# Shaping a nanobody against hydroxymethylphosphonate dioxygenase

The target is hydroxymethylphosphonate dioxygenase, or possibly one domain of it, and the binder is a nanobody.

Target sequence: MNEKIELSLCDVLSLSKTPGERVTSLFELMQDHGQSFYDESVTQLEHALQAAHLAKTSHATMEQITAALLHDIGHFLMDEHDEQNHFLAEDWQHETVGAQQLAPFFGKAVTEPIFLHVPAKRYLCSVNADYFNGLSRASQRSYELQGGLMTDAEIAEFEQNPFHHTAVLLRRWDDGAKVKGLKVPDLQEYHTEVESCLEHS

Starting nanobody: QVQLVESGGGLVQAGGSLRLSCAASGSIFSLATMGWYRQAPGKQRELVATISSSGSTRYADSVKGRFTISRDNAKNTVYLQMNSLKPEDTAVYYCRHIEDTMFSYRSYWGQGTQVTVSS

In silico complex, binder last:
């Protein structure tokens, strides 16, 4: 898993001297590596921006908005530019890579929802039968590859996590962030939220 | 401010039946997913059944074929019909109201009702 990471956030951000400079460097990374397609409708960067916009218009906290903006950062950091060679969704565990790479810089209110946002799909399918039927065919296939329905024990474990409510919200914003051609604010709109969530060092 | 009141619990012999009710107030009931959970002494609370706003259902494997969840939106009430009861069904049964939208995810729980199945 870790040997497939092309970029390390520690390496990318290591020369930044202030929190504001770290946000600028993170946003440059997202600009530079976010132009590949997420799906047939949007790029990786467009998907991230649409998720953050949904969080912001839902009156989410700064941590939740930051989590939405960064939830797929693992895809930005891994070797996924040649997507015709393999299907990368759940096989790469991008949510695990993303949460791990962000952990030196952000607290659990940002990183735990990101870690949980992929299991949240299985959870929602398991507790709300209509959720599965509302997923695209591609999302239904990724759900099945992720393990399908949760067992009763998996449901209980997910529900015990103090951030599972945020993970479900993030899952919903992620699901809604696939609108072709939708105009949303760019990265600079989120500079303050992301900077405020950076852990002091 | 969702309030949930369970009723219909009690003592029943193995093989018997009970019907649980949960009356909800303070919400738009027809839009909610409703659920029944149970917790036996010393055990984790576990999912028993859910019913979505459209009426689609999910059951735990241990109760499939014996329990039926239903809802009456006019009465803001969800039901659990429990047939062929076994001693291992003994638990406190909790009603859960789930508000799950693009903008909100909130769970509300009732106080619980005791079901005891004697051999």
């Amino acid at each position: 898993m870790n040997e497939k990471i092309e970029l390390s956030l520690c390496d990318v951000l290591s020369l930044s001297k202030t929190p504001g400079e770290r946000v600028t460097s993170l946003f440059e990374l997202m600009q530079d590596h976010g132009q590949s397609f997420y799906d047939e409708s949007v790029t990786q960067l467009e998907h991230a921006l649409q998720a953050a916009h949904l969080a912001k218009t839902s009156h989410a906290t700064m941590e939740q908005i930051t989590a939405a903006l960064l939830h797929d950062i693992g895809h930005f950091l891994m070797d996924e530019h040649d997507e015709q060679n393999h299907f990368l969704a759940e096989d790469w565990q991008h949510e695990t890579v993303g949460a791990q790479q962000l952990a030196p810089f952000f607290g659990k209110a940002v990183t735990e929802p990101i870690f949980l946002h992929v299991p949240a799909k299985r959870y929602l399918c398991s507790v709300n039968a209509d959720y599965f039927n509302g997923l695209s065919r591609a999302s239904q296939r990724s759900y099945e590859l992720q393990g399908g329905l949760m067992t009763d024990a998996e449901i209980a474990e997910f529900e015990q996590n103090p951030f599972h409510h945020t993970a479900v919200l993030l899952r919903r914003w992620d699901d809604g962030a696939k609108v072709k051609g939708l105009k949303v604010p760019d990265l600079q709109e989120y500079h303050t939220e992301v900077e405020s969530c950076l852990e002091h060092s | 401010q969702v309030q949930l009141v369970e009723s219909g619990g009690g003592l029943v012999q193995a093989g018997g039946s009970l019907r649980l009710s949960c009356a909800a107030s303070g919400s738009i009931f027809s839009l909610a997913t409703m659920g029944w959970y149970r917790q036996a002494p010393g055990k984790q609370r576990e999912l028993v059944a859910t019913i979505s706003s459209s009426g689609s259902t999910r059951y735990a494997d241990s109760v499939k074929g014996r329990f039926t969840i239903s809802r009456d939106n006019a009465k803001n009430t969800v039901y659990l019909q429990m047939n062929s009861l076994k001693p291992e069904d003994t638990a406190v049964y909790y009603c859960r109201h789930i508000e799950d939208t693009m903008f909100s995810y909130r769970s509300y729980w009732g106080q619980g009702t005791q079901v005891t199945v004697s051999s």

Residues are numbered sequentially along each chain, with no antibody numbering scheme. All structures and binding effects here are computed, not measured, and may be mistaken.

The site is mostly helical. On the target, it includes a stretch from Y123 to D130, another from D152 to W173, and a small patch around S58. The starting nanobody meets the first mainly with its CDR2 loop, and reaches the others with CDR3 and a little of its framework.

Each trial makes one or two substitutions in the template, meaning the best design so far, and is judged against it.

## 1. Y to L at position 105

Problem: With L replacing Y at CDR3 position 105, is the nanobody predicted to hold the target as well as before?

Solution: No, its predicted hold is far weaker. The binder's Y105 hydrogen-bonds to the target's Y123 and lies against H165, V168 and L169. With leucine, no reliable bound arrangement emerges. Leucine is hydrophobic but has neither a broad ring nor a hydroxyl, and this spot may need both. The template stays.

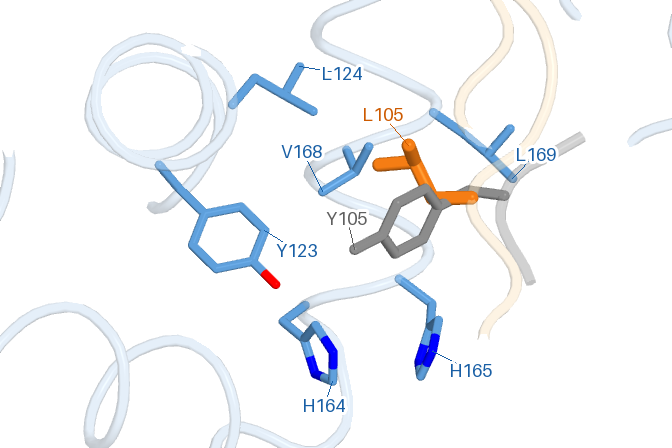
Y to L at position 105, laid onto the template's pose near Y123, H165, V168 and L169, with the old side chain gray, the new one orange and target residues blue. Only one of the repeated predictions is pictured each time, with dashes for its possible hydrogen bonds; only those that persist from model to model count as bonds in the text.

## 2. S to R at position 52, S to F at position 53

Problem: Evaluate this CDR2 pair: is the predicted binder better, worse or equivalent?

Solution: Far worse. The binder's S52 hydrogen-bonds to the target's D130, which S53 only grazes. Arginine could in principle pair with that aspartate, yet the variant cannot be placed with confidence. Large side chains may crowd this close approach, though either substitution could be responsible. Neither is kept.

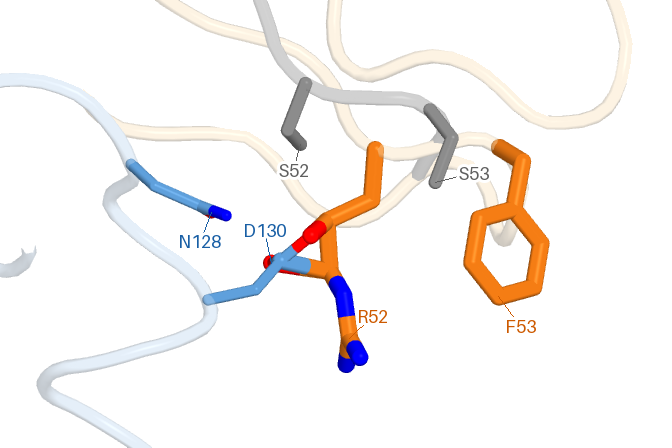
S to R at position 52 and S to F at position 53, beside the target's N128 and D130.

## 3. T to M at position 50, D to F at position 100

Problem: Say we put M at CDR2 position 50 and F at CDR3 position 100. Gain, loss or no real change in predicted binding?

Solution: A large loss. The binder's T50 touches the target's V127 and hydrogen-bonds to its backbone, while D100 forms a salt bridge with the target's R172. The new side chains can reproduce neither polar interaction, and the complex becomes uncertain. We cannot divide the blame, and both are dropped.

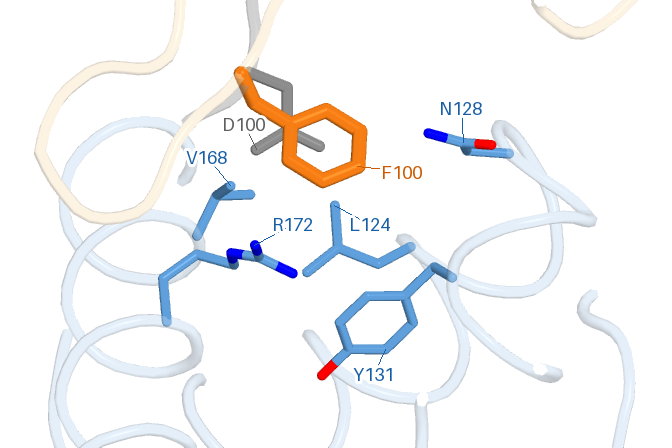
D to F at position 100, near the target's L124, V168 and R172.

## 4. S to E at position 52, T to Y at position 101

Problem: With E at CDR2 position 52 and Y at CDR3 position 101, does the modelled grip hold up?

Solution: No, it is much poorer. The binder's S52 bonds to the target's D130, and T101 only brushes L169 and R172. The variant has no dependable placement. Glutamate would put a negative charge beside D130, a plausible cause, although the tyrosine may contribute too. The template is unchanged.

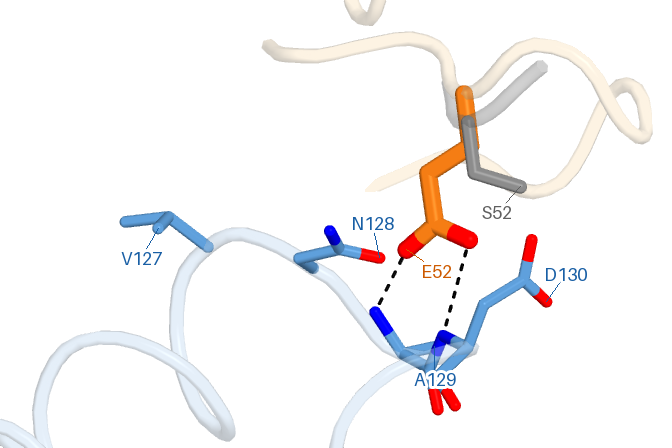
S to E at position 52, beside the target's V127, N128, A129 and D130.

## 5. M to I at position 102, F to E at position 103

Problem: Should this CDR3 pair make a better, worse or equivalent binder, going by the prediction?

Solution: A better binder. Like the methionine before it, the binder's I102 rests against the target's R172 and W173, with a backbone hydrogen bond to W173. It also adds a backbone bond to S58. The binder's E103 leans on S58, as phenylalanine did.

Branched isoleucine may steady the loop, and glutamate may suit a polar edge better than a greasy ring. Neither is tested alone, so the credit is shared. Both enter the template.

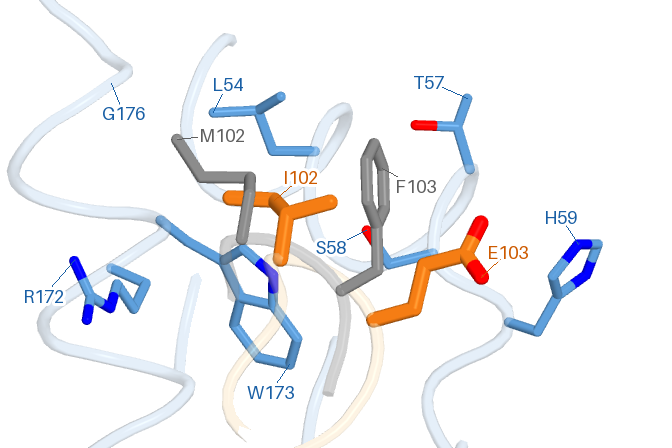
M to I at position 102 and F to E at position 103, with the target's S58, R172 and W173.

## 6. E to D at position 103

Problem: Suppose we shorten this CDR3 side chain to aspartate. Does predicted binding rise, fall or stay level?

Solution: It falls. The binder's E103 lies against the target's S58, whereas D103 hydrogen-bonds to it. The charge is the same, so glutamate's longer reach may matter more than the new bond. E103 stays.

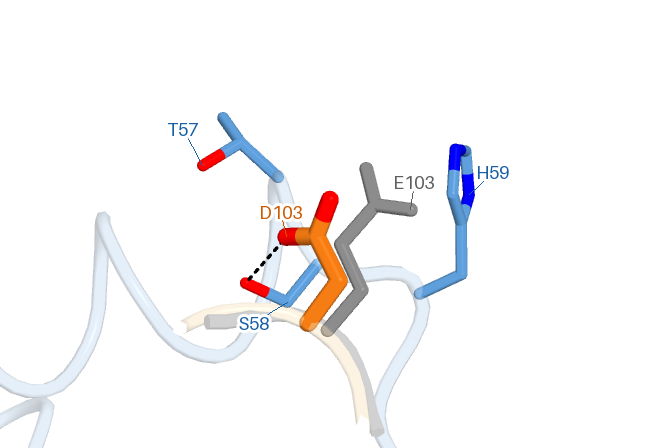
E to D at position 103, beside the target's T57, S58 and H59.

## 7. R to Y at position 58, D to W at position 100

Problem: With these aromatics in CDR2 and CDR3, is the nanobody expected to hang on as well as before?

Solution: No, it is expected to do far worse. The binder's R58 hydrogen-bonds to the backbone of the target's S126, and D100 pairs with R172. With both charged side chains replaced, no convincing complex is found. This trial alone cannot say which matters more, and neither substitution is carried forward.

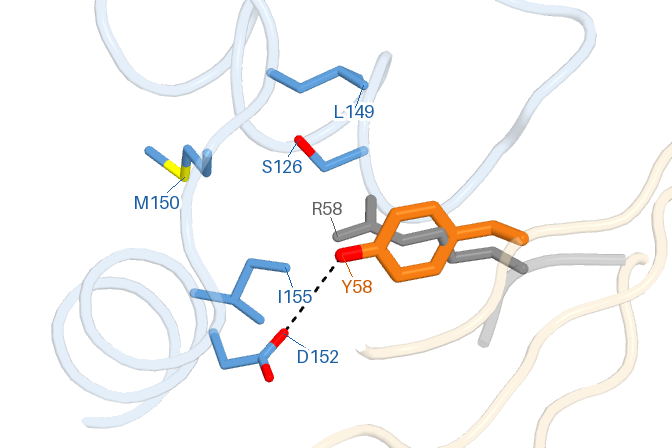
R to Y at position 58, near the target's S126, L149, D152 and I155.

## 8. R to Y at position 58

Problem: Evaluate this CDR2 substitution by itself: better, worse or equivalent in predicted binding?

Solution: Worse. The binder's Y58 settles against the target's S126, V127 and I155 but gives up arginine's backbone bond. Elsewhere, the binder's R96 loses its hydrogen bond to the target's Y123. The added surface contact apparently does not repay those losses, so R58 stays.

The setback is milder than in trial 7, which suggests that tryptophan at position 100 does further harm there.

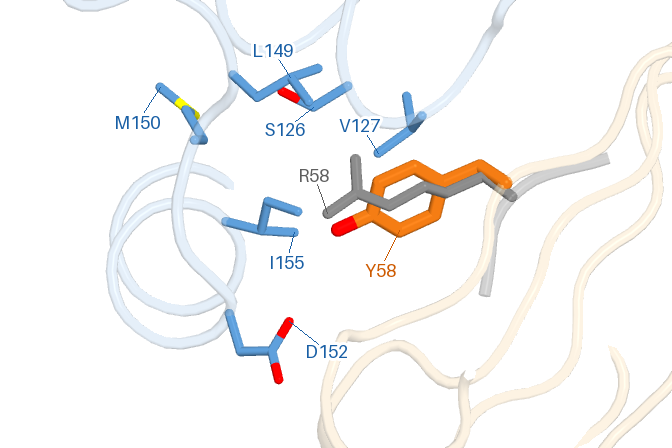
R to Y at position 58, with the target's S126, V127 and I155.

## 9. T to F at position 50, R to S at position 58

Problem: Say we engineer both into CDR2. Is the computed effect on binding a gain, a loss or no real change?

Solution: A loss. The binder's F50 touches the target's V127 without threonine's backbone bond, and S58 of the binder scarcely reaches the target's S126 and V127. The bond from the binder's R96 to Y123 again disappears. Losing hydrogen bonds along this stretch is a likely cause, though the substitutions are not separated. Both are discarded.

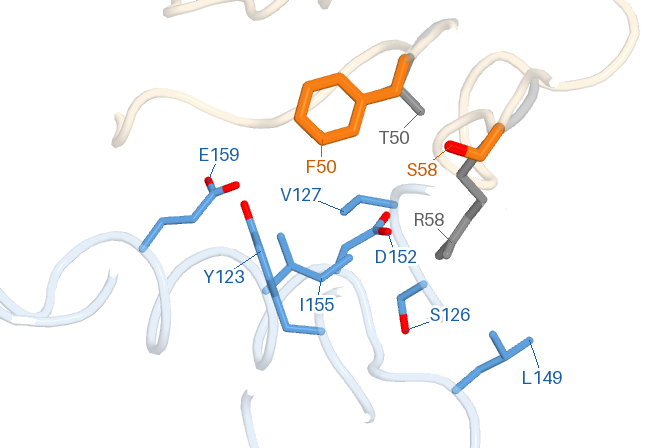
T to F at position 50 and R to S at position 58, near the target's Y123, S126 and V127.

## 10. I to L at position 102, E to D at position 103

Problem: After these conservative CDR3 substitutions, is the predicted hold as good as the template's?

Solution: No, it is weaker. The binder's L102 keeps the contact with the target's R172 and the backbone bond to W173, but no longer nestles against W173 or bonds to S58. D103 again swaps surface contact with S58 for a hydrogen bond, and the framework's Q44 picks up the target's Q160.

Aspartate alone is already unfavorable in trial 6, so leucine's own effect is unclear. The template stands.

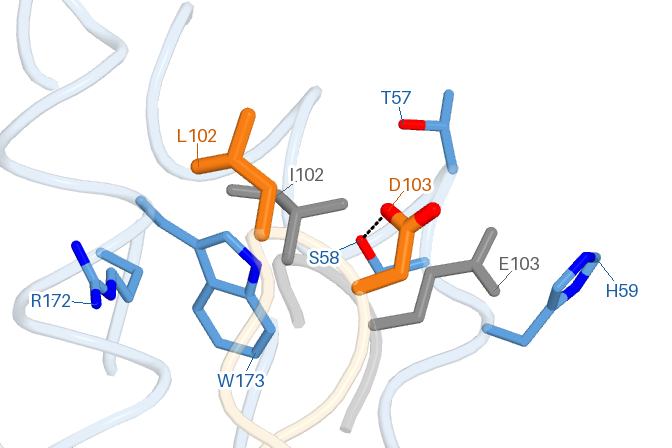
I to L at position 102 and E to D at position 103, with the target's S58, R172 and W173.

## 11. S to Y at position 107

Problem: Is a nanobody with tyrosine at this CDR3 position predicted to be better, worse or equivalent?

Solution: Better. The binder's S107 hydrogen-bonds to the target's H165. Y107 instead spreads across E159, H164 and H165 and hydrogen-bonds to H164. A ring with a polar tip seems well matched to this histidine-lined surface.

Contacts also shift elsewhere. In the framework, Q44 meets the target's A153 and the backbone of L47 bonds to D152, although E46 sits near that same negative charge. The binder's Y37 leaves E159, and T50 loses its bond to V127. The benefit may reflect this whole adjustment. Y107 joins the template.

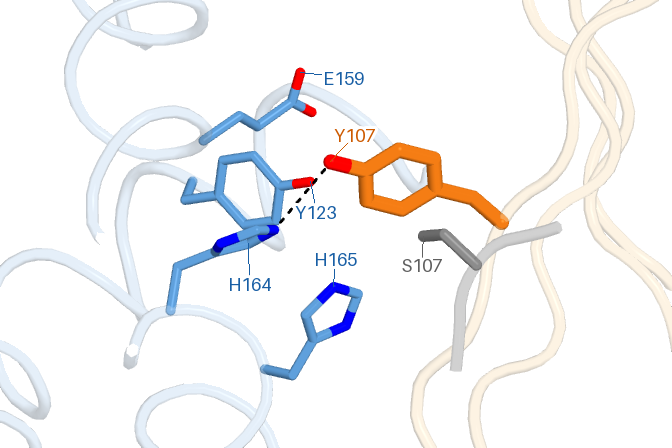
S to Y at position 107, with the target's Y123, E159, H164 and H165.

## 12. R to W at position 58

Problem: Say we install tryptophan at this CDR2 position. Gain, loss or no real change in modelled binding?

Solution: A large loss. In the current template, the binder's R58 hydrogen-bonds to the backbone of the target's C125 and lies along A129. W58 contacts S126 and I155 instead. The binder's T50 gains contact with V127, while Q44 leaves A153.

Tyrosine, serine and tryptophan all miss the backbone bond, suggesting that arginine's long reach and hydrogen-bonding tip are what count. R58 remains.

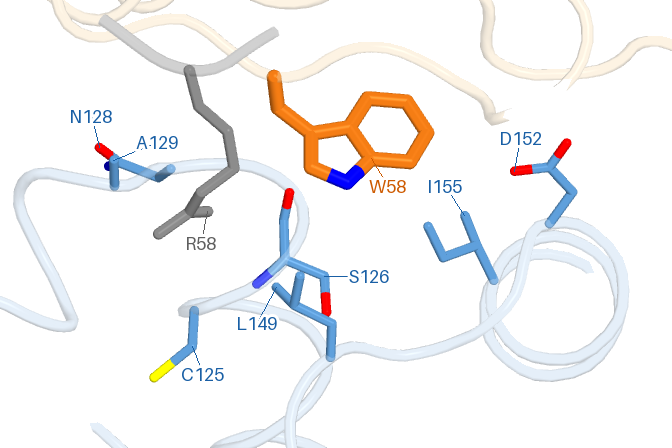
R to W at position 58, near the target's C125, S126, A129 and I155.

## 13. S to R at position 54, Y to H at position 107

Problem: With R in CDR2 and H in CDR3, does the variant keep the template's predicted grip?

Solution: No, it falls far short. The binder's S54 hydrogen-bonds to the target's D130, but R54 merely presses against it, with no salt bridge. H107 keeps the bond to the target's H164 while losing tyrosine's broad contact. Elsewhere, the binder's Y105 gains L169 and R58 loses A129. Either substitution could explain the drop, and neither is kept.

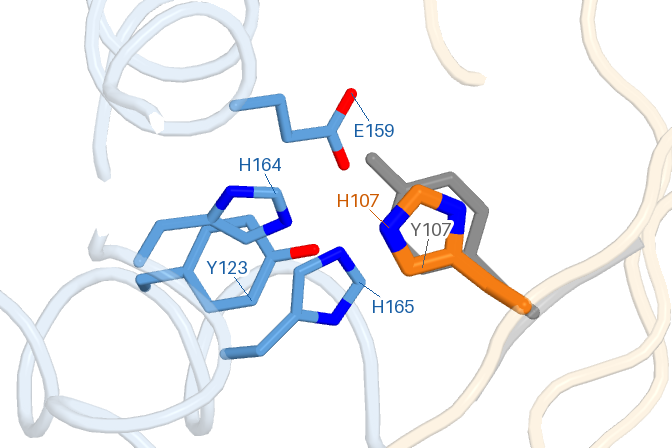
Y to H at position 107, with the target's E159, H164 and H165.

## 14. D to Y at position 100

Problem: Evaluate tyrosine at this CDR3 position: is the expected binder better, worse or equivalent?

Solution: Far worse. The binder's Y100 lies against the target's L124, V168 and R172, but aspartate's salt bridge to R172 is gone. The binder's R58 also loses its hold on C125 and A129.

This single substitution echoes the paired trials with phenylalanine and tryptophan here. The position appears to need charge, a compact shape, or both. D100 stays.

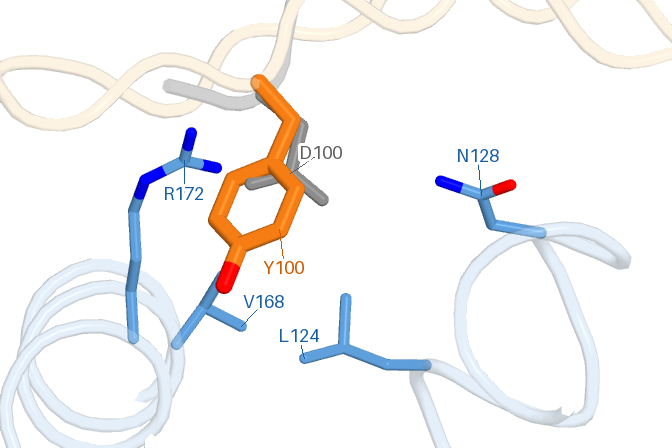
D to Y at position 100, with the target's L124, V168 and R172.

## 15. Y to L at position 107

Problem: Suppose leucine takes this CDR3 position. Is binding predicted to gain, lose or stay about the same?

Solution: It loses ground. The binder's L107 touches the target's E159 but neither H164 nor H165. The binder's Y105 loses its backbone bond to H165, Q44 leaves A153 and R58 leaves A129. In exchange, Y105 reaches L169 and I102 regains a backbone bond to the target's S58, which had lapsed.

Hydrophobic bulk alone seems a poor stand-in for tyrosine's ring and hydroxyl. Y107 is retained.

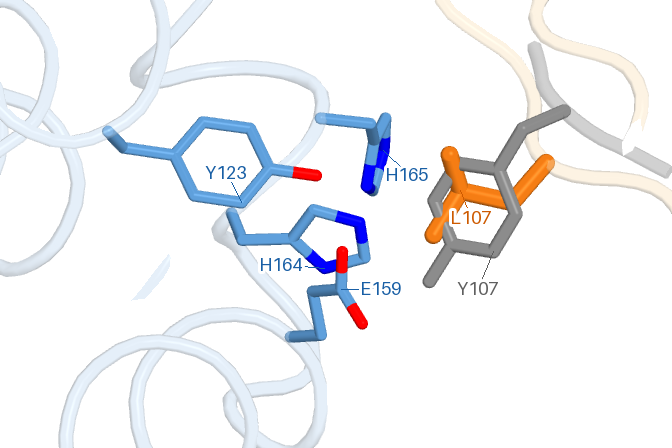
Y to L at position 107, with the target's E159, H164 and H165.

## 16. Y to I at position 105

Problem: With isoleucine at this CDR3 position, is the modelled hold as good as before?

Solution: No, it is far weaker. The binder's Y105 fits among the target's Y123, H165 and V168, hydrogen-bonding to Y123 and, through its backbone, to H165. Isoleucine, like leucine, leaves no trustworthy complex. Both remove the ring and hydroxyl together, so we cannot tell which matters more. Y105 stays.

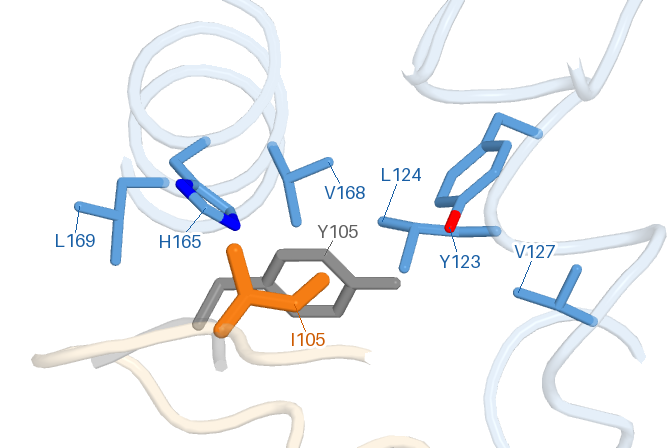
Y to I at position 105, near the target's Y123, H165, V168 and L169.

## What this target wants

The best design comes from trial 11. It carries M to I at position 102, F to E at position 103 and S to Y at position 107. It is predicted to bind far better than the starting nanobody, with a confidently modelled interface.

Final nanobody: QVQLVESGGGLVQAGGSLRLSCAASGSIFSLATMGWYRQAPGKQRELVATISSSGSTRYADSVKGRFTISRDNAKNTVYLQMNSLKPEDTAVYYCRHIEDTIESYRYYWGQGTQVTVSS

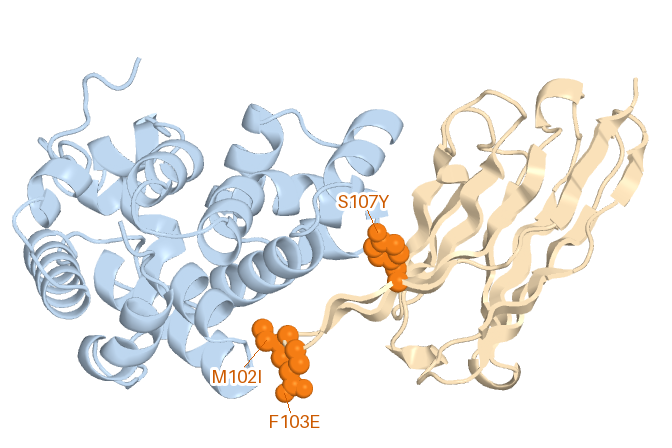
The final complex, with the target pale blue, the binder pale orange and the side chains that differ from the start as orange spheres.

In CDR3, the predictions favor tyrosines at positions 105 and 107, offering rings and hydrogen bonds to the target's Y123, H164 and H165. They favor D100 opposite the target's R172, and the combination of I102 against R172 and W173 with E103 against S58. The binder's R96 pairs with the target's E159, though it is never varied.

In CDR2, they favor arginine at position 58, reaching the target's backbone around C125 and S126. Small hydroxyl side chains at positions 52, 54 and 56 surround the target's D130. That preference is less certain, since 52 and 54 change only in paired trials and 56 is untested.

The predictions argue against aliphatic replacements for either tyrosine, aromatics at 58 or 100, aspartate at 103 and, more tentatively, long charged side chains beside D130. Here, extra bulk is favored when it keeps a hydrogen bond, as at 107, and disfavored when it displaces a salt bridge or a bond to the target's backbone at the substituted position.